Minibinder design against bacterial methionine synthase

This site on bacterial methionine synthase posed a problem of mixed chemistry. Formed mostly by loops, it presented phenylalanine, methionine, leucine and proline side chains alongside charged residues and exposed backbone. A binder had to cover the nonpolar surface while accommodating the polar groups next to it.

Target sequence, possibly a single domain of the enzyme: MGKNFVGRLTAGEILIADGATATNYQQMGMAIGVAPEEWIFDEPDKVRGLHRAFIEAGSDIILTDTFGATSLRLRESRYTGRASDLNRAAVALAREAASTSPGILVAGSMGPTGLLMQPLGELTPAAAVDAYAEQAAALSEGGVDVLLLETFFALDEAVAAIEGVRRSSAVPLVVSFSFDRGTRTMMGLSPTRVVEAIGPLDVAAIGANCGRSLEDMEQVVHEFTALKAGIPLWIKPNAGLPRMVGDVAHYDTDPAEMAEFARRLIDAGARVVGGCCGSSPEHVRAIAASVYDRRGVGGRLQVRGQD

Starting minibinder, 71 residues: MIDLKISDLYFAHEISELADELEEKSEDAEVYIVIGSNELIVYIERGNKTEYYRFKRVGEGLYKLIEKKEN

Predicted starting complex, target first:
């Protein structure tokens, strides 16, 4: 029971997710303008290498390099038409990286399509559902432990994504939003509205990733917790606010600051913590080390049998 | 009329702060933001005029202004 994602959360474990993908690939030589998902085919050793670096840093969960890997997102890629193959390959690379490390969970990352839904854009609900179903099927066939819908801004696309996942997979589902406008998404969606709309849909966790400031993220977690919905919280903040240094975005929150913040998020109610943009394996290492006391009570080192 | 320039780069948090400031400082402006993962549009409605600013995503949380219009 305590071996799968849902069982570990139900047992009260605190789980450490990984950090950024694109930010770290850029440090490993990825050219500006390259989609990180193309590295699944072009640079598989580097993809495995980053997965291993996060595992060695203390991640319990690593995310597949598939954020932009719906067929709709890939239509501008040199790998257009290969969405199912790419998603399965991404899972294989994550599993290979984790093969010598027991207890590592693989989360299949699924980001928004990049298109605006009707009536504001061209994306029909049916086309959205189809794209998410295709991606979820491939990730599930590859053997992920959990599917993660992340960085959503609006309920209509999130609901279409959930429908697509449910059509093709029984894998546990996490749904995470980016709260970029105080404690609201850019389009005004609140934690209350997320819980009301998404909570009844049999999700394993609800969460927030990226966002604006670390202070805003802490407030988002407090708002979720105040609702007392009983749904585990998945939280992956950016490593602070970005600023431009020349042509490159730079994130100034260092590993120690990020670790202190992670402890505050856990104390506020987060059950899965990691990092988003700007978060390196060094950030994850500091997070994992700093929450050791809490993991000894509620993490994989010690299981509590009650709510 | 906000002072944004075509081809300049803006972080998402800068866009959201600008929207908040405009709504706070103007009683008759309504600001709407529509965002997908590859683009972001800011609509500003003042009486019977609408301005809009379209941004293309060029990085994590980073947007390039590619169009501005007034109607």
């Amino acid at each position: 029971m305590g071996k799968n994602f849902v069982g570990r959360l139900t047992a009260g474990e605190i789980l450490i997710a990984d950090g950024a993908t694109a930010t770290n690939y850029q440090q490993m030589g990825m050219a500006i303008g390259v989609a990180p998902e193309e590295w699944i085919f072009d640079e598989p050793d580097k993809v495995r290498g980053l997965h291993r670096a996060f595992i060695e840093a203390g991640s319990d969960i690593i995310l597949t390099d598939t954020f932009g890997a719906t067929s709709l997102r890939l239509r501008e890629s040199r790998y257009t038409g290969r969405a199912s193959d790419l998603n399965r390959a991404a899972v294989a690379l994550a599993r290979e990286a984790a093969s010598t490390s027991p207890g590592i969970l693989v989360a299949g990352s699924m980001g928004p399509t990049g298109l605006l839904m009707q009536p504001l854009g061209e994306l029909t609900p049916a086309a959205a559902v189809d794209a998410y179903a295709e991606q979820a099927a491939a990730l599930s066939e590859g053997g992920v432990d959990v599917l993660l819908l992340e960085t959503f801004f609006a309920l209509d696309e999130a609901v279409a994504a959930i429908e697509g996942v449910r059509r093709s997979s029984a894998v546990p589902l996490v749904v995470s939003f980016s709260f970029d406008r105080g404690t609201r998404t850019m389009m005004g969606l609140s934690p209350t509205r997320v819980v009301e709309a998404i909570g009844p849909l049999d999700v394993a966790a609800i969460g927030a990733n990226c966002g604006r400031s670390l202070e805003d993220m802490e407030q988002v977690v407090h708002e979720f917790t105040a609702l007392k919905a009983g749904i585990p919280l998945w939280i992956k903040p950016n490593a602070g606010l970005p600023r431009m240094v020349g042509d490159v975005a730079h994130y100034d929150t260092d590993p120690a600051e990020m670790a202190e913040f992670a402890r505050r998020l856990i104390d506020a109610g987060a059950r899965v913590v990691g990092g988003c943009c700007g978060s390196s394996p060094e950030h994850v290492r500091a997070i994992a080390a700093s929450v050791y006391d809490r993991r000894g009570v509620g993490g994989r080192l010690q299981v509590r049998g009650q709510d | 009329m906000i002072d944004l320039k075509i081809s300049d780069l803006y972080f998402a948090h800068e866009i959201s702060e600008l929207a908040d400031e405009l709504e706070e400082k103007s009683e008759d402006a309504e600001v709407y933001i529509v965002i997908g993962s590859n683009e972001l549009i800011v609509y500003i409605e003042r009486g019977n005029k609408t301005e809009y600013y379209r941004f293309k995503r060029v990085g994590e949380g980073l947007y390039k202004l590619i169009e501005k219009k007034e109607n």

All structures and changes in binding described here were computed, and none was measured. A script chose the mutations, making each candidate from the running best.

1. E23L lowered predicted affinity relative to the starting design. Glu23, in the binder's first helix, had formed a salt bridge with target Arg181, and with leucine there the binder could not be placed with confidence. Losing the charge pair was a plausible cause, although there was no reliable structure to confirm it.

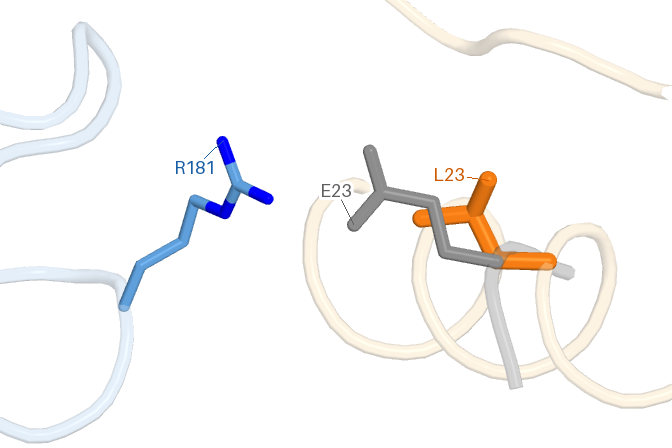
E23L is shown beside target Arg181, with the old side chain in gray, the new one in orange and the target residue in blue. Each close-up shows one of several predicted models, with close polar atoms joined by dashes; the text goes by what most predictions agree on, which may be fewer bonds.

2. The L40Q candidate scored below the starting design. Leu40, on the binder's third strand, had only grazed target Met186, and the mutant's position on the target was uncertain. So marginal a contact did not explain the loss; a polar glutamine may have disturbed the binder's own packing.

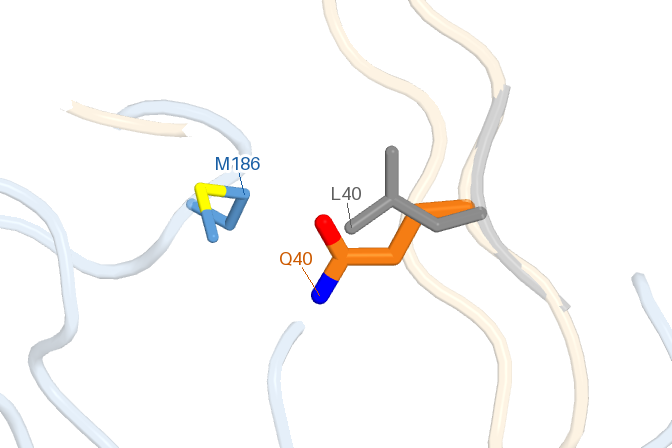
L40Q is overlaid on the earlier design's pose, with target Met186 drawn.

3. I35M raised predicted affinity and became the running best. On the binder's second strand, methionine lay against the same target residues as isoleucine had: Phe153, Met186 and Met187. Binder Ser37 also gained contact with target Phe153. The longer, unbranched side chain probably conformed better to this nonpolar patch.

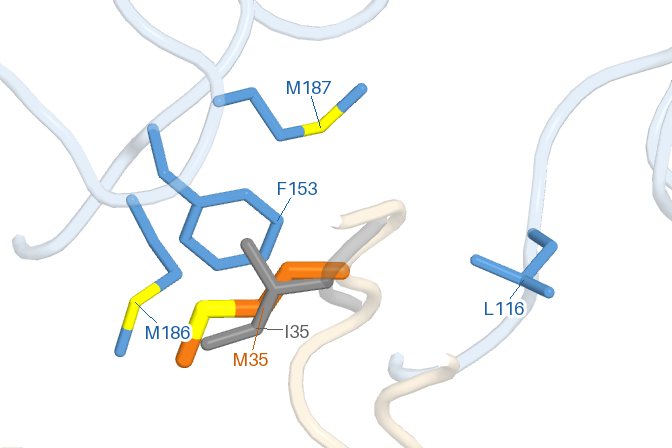
I35M is shown with target Leu116, Phe153, Met186 and Met187.

4. With R57Q, predicted affinity was essentially unchanged, and the mutation was not kept. Arg57, on the binder's fourth strand, had sat near the like charge of target Arg73, which the neutral glutamine merely brushed. Any repulsion between the arginines apparently cost little.

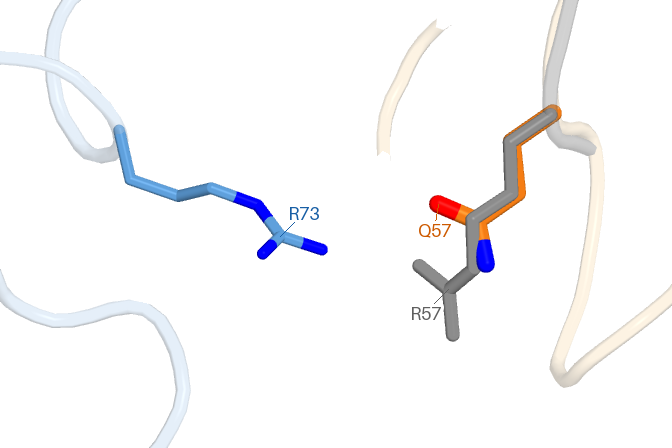
R57Q is shown next to target Arg73.

5. A12M/Y32R scored above the running best, and both mutations were carried forward. In the binder's first helix, Ala12 had scarcely reached target Met186, whereas methionine rested against target Phe153, Asp180 and Met186. Binder Ile15 also met target Met186, while binder His13 lost its hydrogen bond to the backbone of target Pro242. Binder position 32 made no lasting target contact before or after. Better filling at position 12 was the likelier explanation, but neither mutation was tested alone.

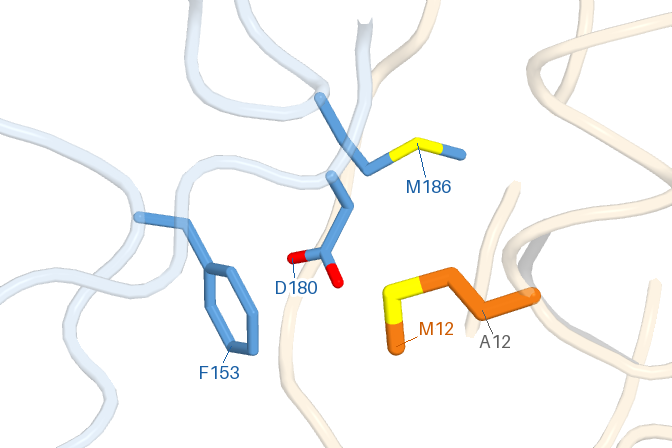
A12M is shown among target Phe153, Asp180 and Met186.

6. Predicted affinity was lower with I33Y, which was dropped. On the binder's second strand, tyrosine kept isoleucine's contact with target Met186 and also reached target Arg181. Binder Glu17 gained a salt bridge to target Arg212, and binder Glu60 a hydrogen bond to target Thr23. However, binder Met12 and Ile15 parted from target Phe153 and Met186, respectively, and binder Ser16 lost its hydrogen bond to the backbone of target Asp180. The bulky ring may have shifted the first helix.

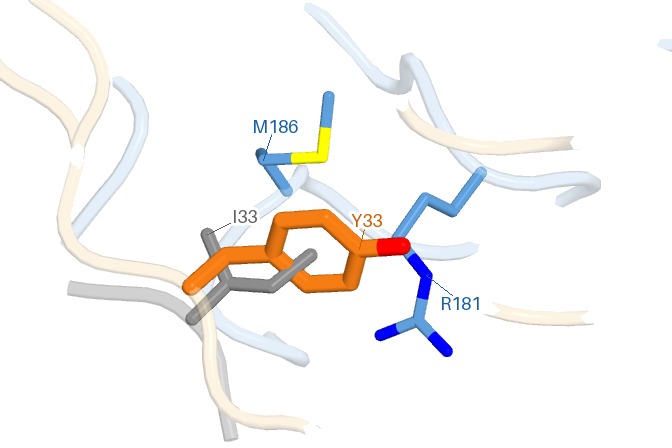
I33Y is shown with target Arg181 and Met186.

7. M12I/I33V scored about level with the running best and was not adopted. Binder Ile12 still touched target Asp180 and Met186 but no longer Phe153, and binder Val33 preserved the contact with target Met186. In this pairing at least, shorter nonpolar side chains seemed sufficient.

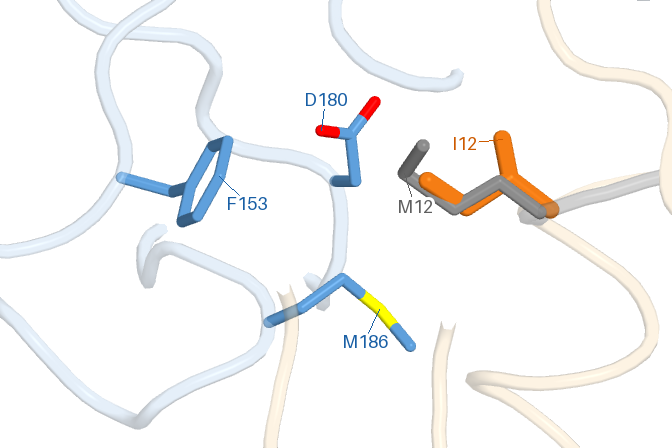
M12I is shown with target Phe153, Asp180 and Met186.

8. F11W/N38H gave a lower predicted affinity and was set aside. Phe11, on the binder's first strand, had lain across target Pro242, Arg243, Met244 and Ala249; tryptophan, though larger, lost Ala249. In the binder loop after the second strand, His38 stayed against target Gly114 but lacked the backbone hydrogen bond that Asn38 had made to it. Binder Met12 and Leu62 also lost touch with target Phe153 and Met244, respectively. Either mutation, or both, could have spoiled the fit.

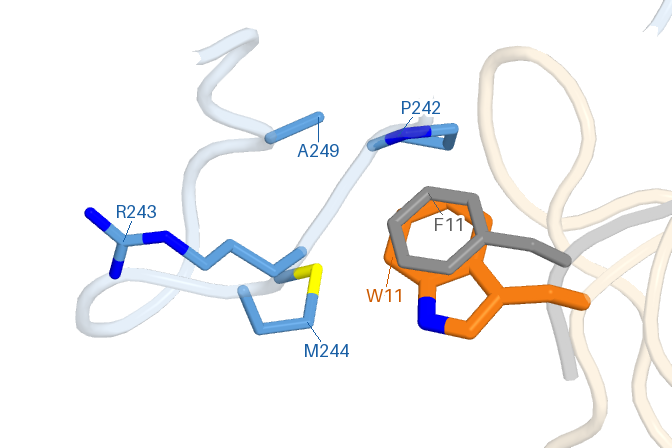
F11W is shown against target Pro242, Arg243, Met244 and Ala249.

9. S37L scored above the running best and replaced it. Binder Ser37 had touched target Phe153, while leucine at this loop position nestled among target Phe67, Pro112 and Phe153. The adjacent binder Gly36 gained backbone hydrogen bonds with target Gly114 and Leu115, although binder Val34 lost contact with target Leu116. Filling the nonpolar recess probably helped seat the loop against the target's backbone.

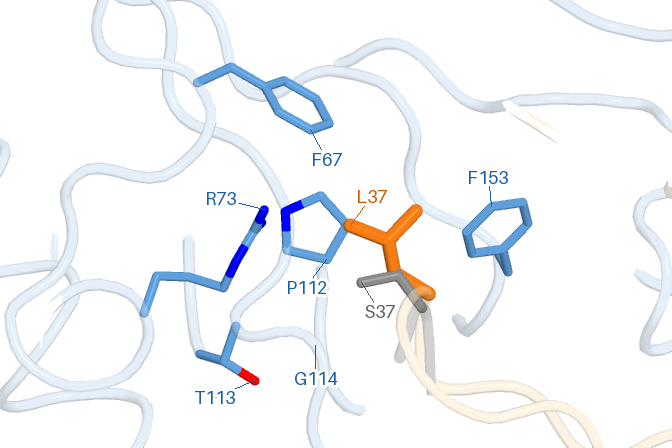
S37L is shown with target Phe67, Arg73, Pro112, Thr113, Gly114 and Phe153.

10. M12D/V34A lowered predicted affinity, and neither mutation was kept. Aspartate gave up the packing of binder Met12 and put a negative charge near target Asp180, and binder Ile15 came away from target Met186. Binder Ala34 touched target Leu116, where valine had touched Leu120. Repulsion and lost packing at position 12 offered a reasonable explanation, though this candidate alone could not separate the mutations.

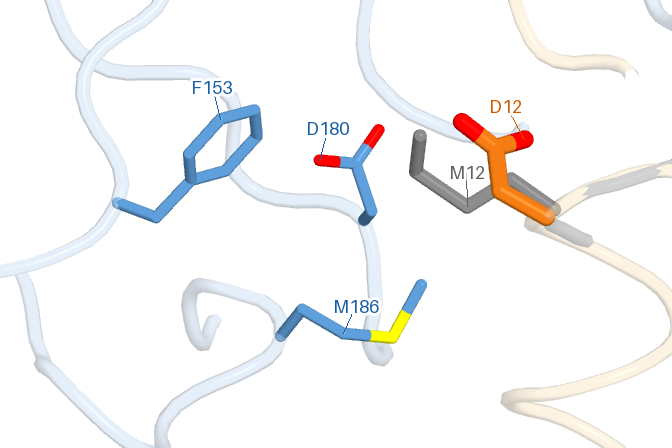
M12D is shown beside target Phe153, Asp180 and Met186.

11. I33Y, now made in a binder carrying Leu37, left predicted affinity about the same and was not retained. Tyrosine again reached target Arg181 as well as Met186. Binder Glu17 paired with target Arg212, and binder Val34 regained target Leu116. In exchange, binder Ile15, Ser16 and Glu23 lost their respective interactions with target Met186, Asp180 and Arg181. The contrast with candidate 6 suggested that the cost of this ring depended on the surrounding sequence.

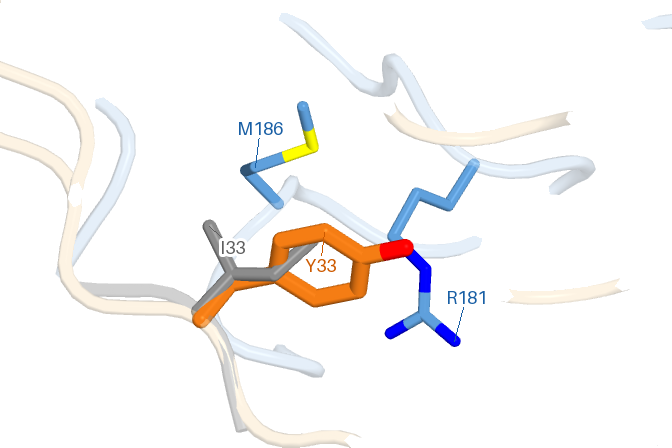
I33Y is shown alongside target Arg181 and Met186.

12. V34A alone scored on a par with the running best, so valine stayed. This residue on the binder's second strand traded target Leu120 for Leu116, exchanging one nonpolar partner for another. The neutral result pointed to M12D as the main liability in candidate 10.

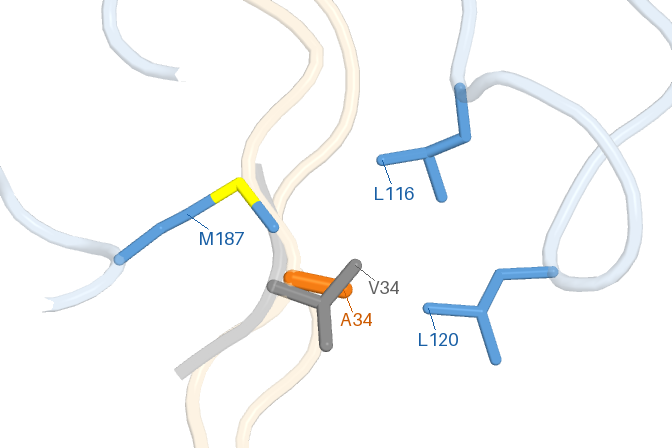
V34A is shown with target Leu116, Leu120 and Met187.

13. With L37K, predicted affinity was far lower. Lysine abandoned leucine's contacts with target Phe67, Pro112 and Phe153 and lay against target Gly114 and the positively charged Arg73. It made a backbone hydrogen bond to Gly114, but binder Gly36 lost its bonds to target Gly114 and Leu115, and binder Asn38 no longer rested on that glycine. A charge ill suited to both the recess and the nearby arginine probably rearranged the loop. Leucine was retained.

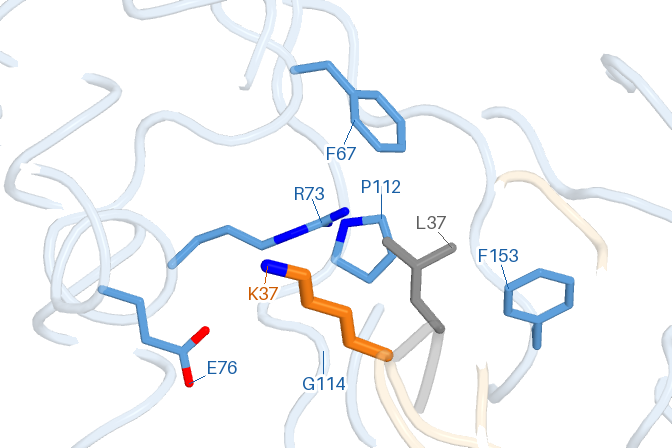
L37K is shown with target Phe67, Arg73, Glu76, Pro112, Gly114 and Phe153.

14. N38R scored far below the running best and was discarded. Arginine formed a salt bridge with target Glu76 and still touched target Gly114. Yet the backbone hydrogen bond from binder position 38 to that glycine disappeared, as did those from binder Gly36 to target Gly114 and Leu115. The new charge pair apparently could not make up for the lost backbone pairing.

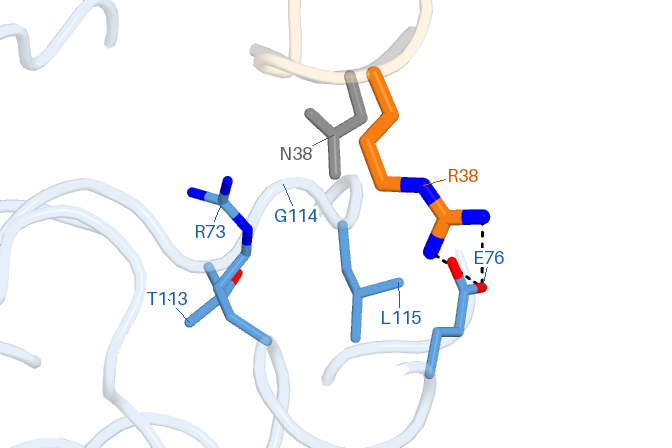
N38R is shown with target Arg73, Glu76, Thr113, Gly114 and Leu115.

15. H13Y made little difference to predicted affinity and was not carried forward. In the binder's first helix, tyrosine covered target Arg212, Leu241 and Pro242 as histidine had, and added a hydrogen bond to the Pro242 backbone. Either ring seemed to serve, with no evident benefit from the extra bond.

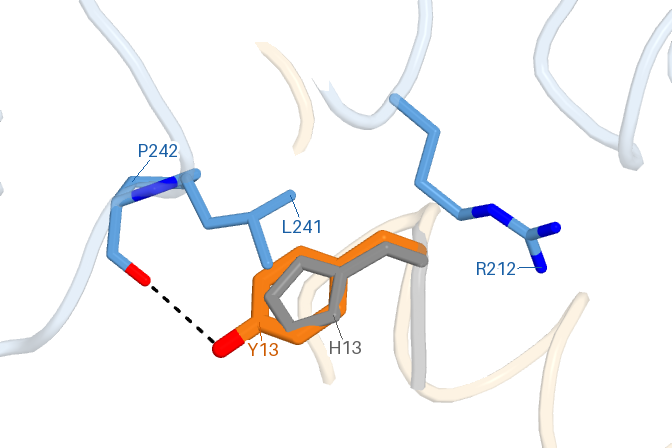
H13Y is shown near target Arg212, Leu241 and Pro242.

16. I33Y/R57K gave a far lower predicted affinity, leaving the running best in place. Binder Tyr33 contacted target Arg181 in addition to Met186, while binder Lys57 had no steady partner where arginine had been near target Arg73. Binder Val34 gained target Leu116, but binder Ile15 lost target Met186, and binder Ser16 lost both its hydrogen bond to target Asp180 and its contact with Arg181. Because I33Y alone had been neutral in this background, R57K or the combination was implicated. The contacts did not account for the size of the drop.

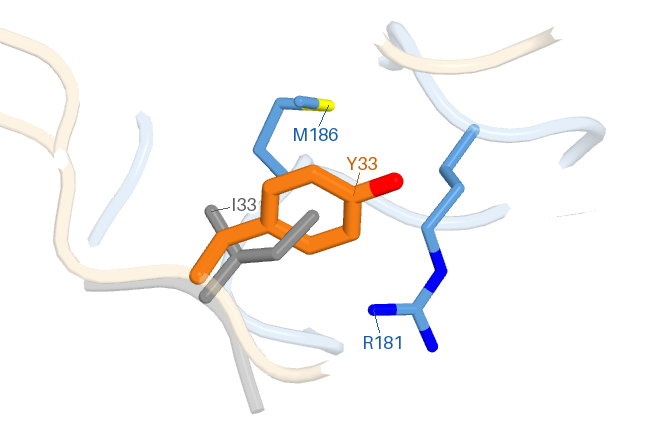
I33Y is shown next to target Arg181 and Met186.

17. L37Q scored below the running best and was not kept. Glutamine preserved the binder loop's contacts with target Phe67, Pro112 and Phe153 and added a hydrogen bond to target Arg73. Stripping water from a polar amide in these nonpolar surroundings probably cost more than the bond returned.

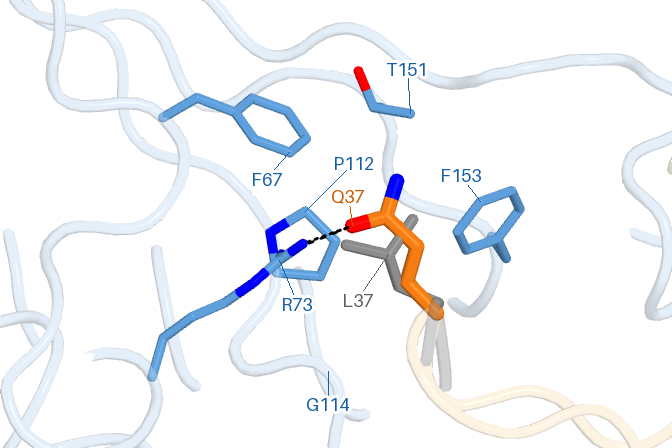
L37Q is shown with target Phe67, Arg73, Pro112, Gly114, Thr151 and Phe153.

The overall best was candidate 9, which carried A12M/Y32R/I35M/S37L. Its predicted affinity was far higher than the starting design's, and its interface was modelled with confidence.

Final sequence: MIDLKISDLYFMHEISELADELEEKSEDAEVRIVMGLNELIVYIERGNKTEYYRFKRVGEGLYKLIEKKEN

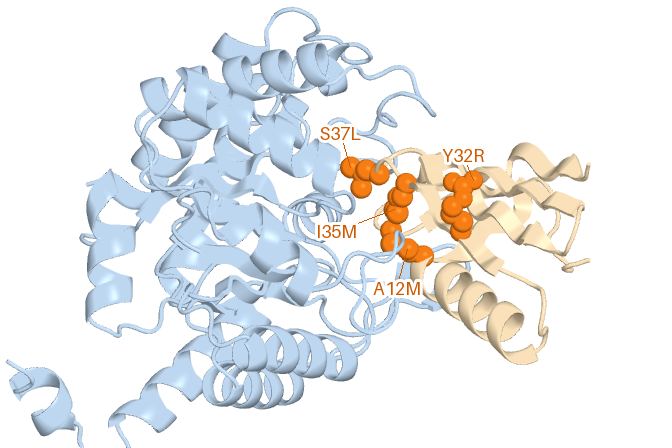
The final complex is shown with the target in pale blue, the binder in pale orange and the side chains that differ from the start as orange spheres.

The predictions favored nonpolar side chains around target Phe153 and Met186: leucine at binder position 37, methionine at 35 and, on evidence from paired mutations only, methionine or isoleucine at 12. Isoleucine suited binder position 33, where tyrosine never helped. Binder Phe11 and a histidine or tyrosine ring at 13 covered the surface around target Pro242, while binder position 34 accepted valine or alanine.

Among polar interactions, the favored design paired the backbone of binder Gly36 and Asn38 with the target loop at Gly114 and Leu115. It also set binder Ser16 against the backbone of target Asp180, and the acidic binder Asp20 and Glu23 against target Arg181. The predictions argued against lysine or glutamine at binder position 37, arginine at 38, leucine at 23, glutamine at 40 and probably aspartate at 12. They favored keeping the nonpolar packing and backbone pairing intact over adding a salt bridge or hydrogen bond at their expense.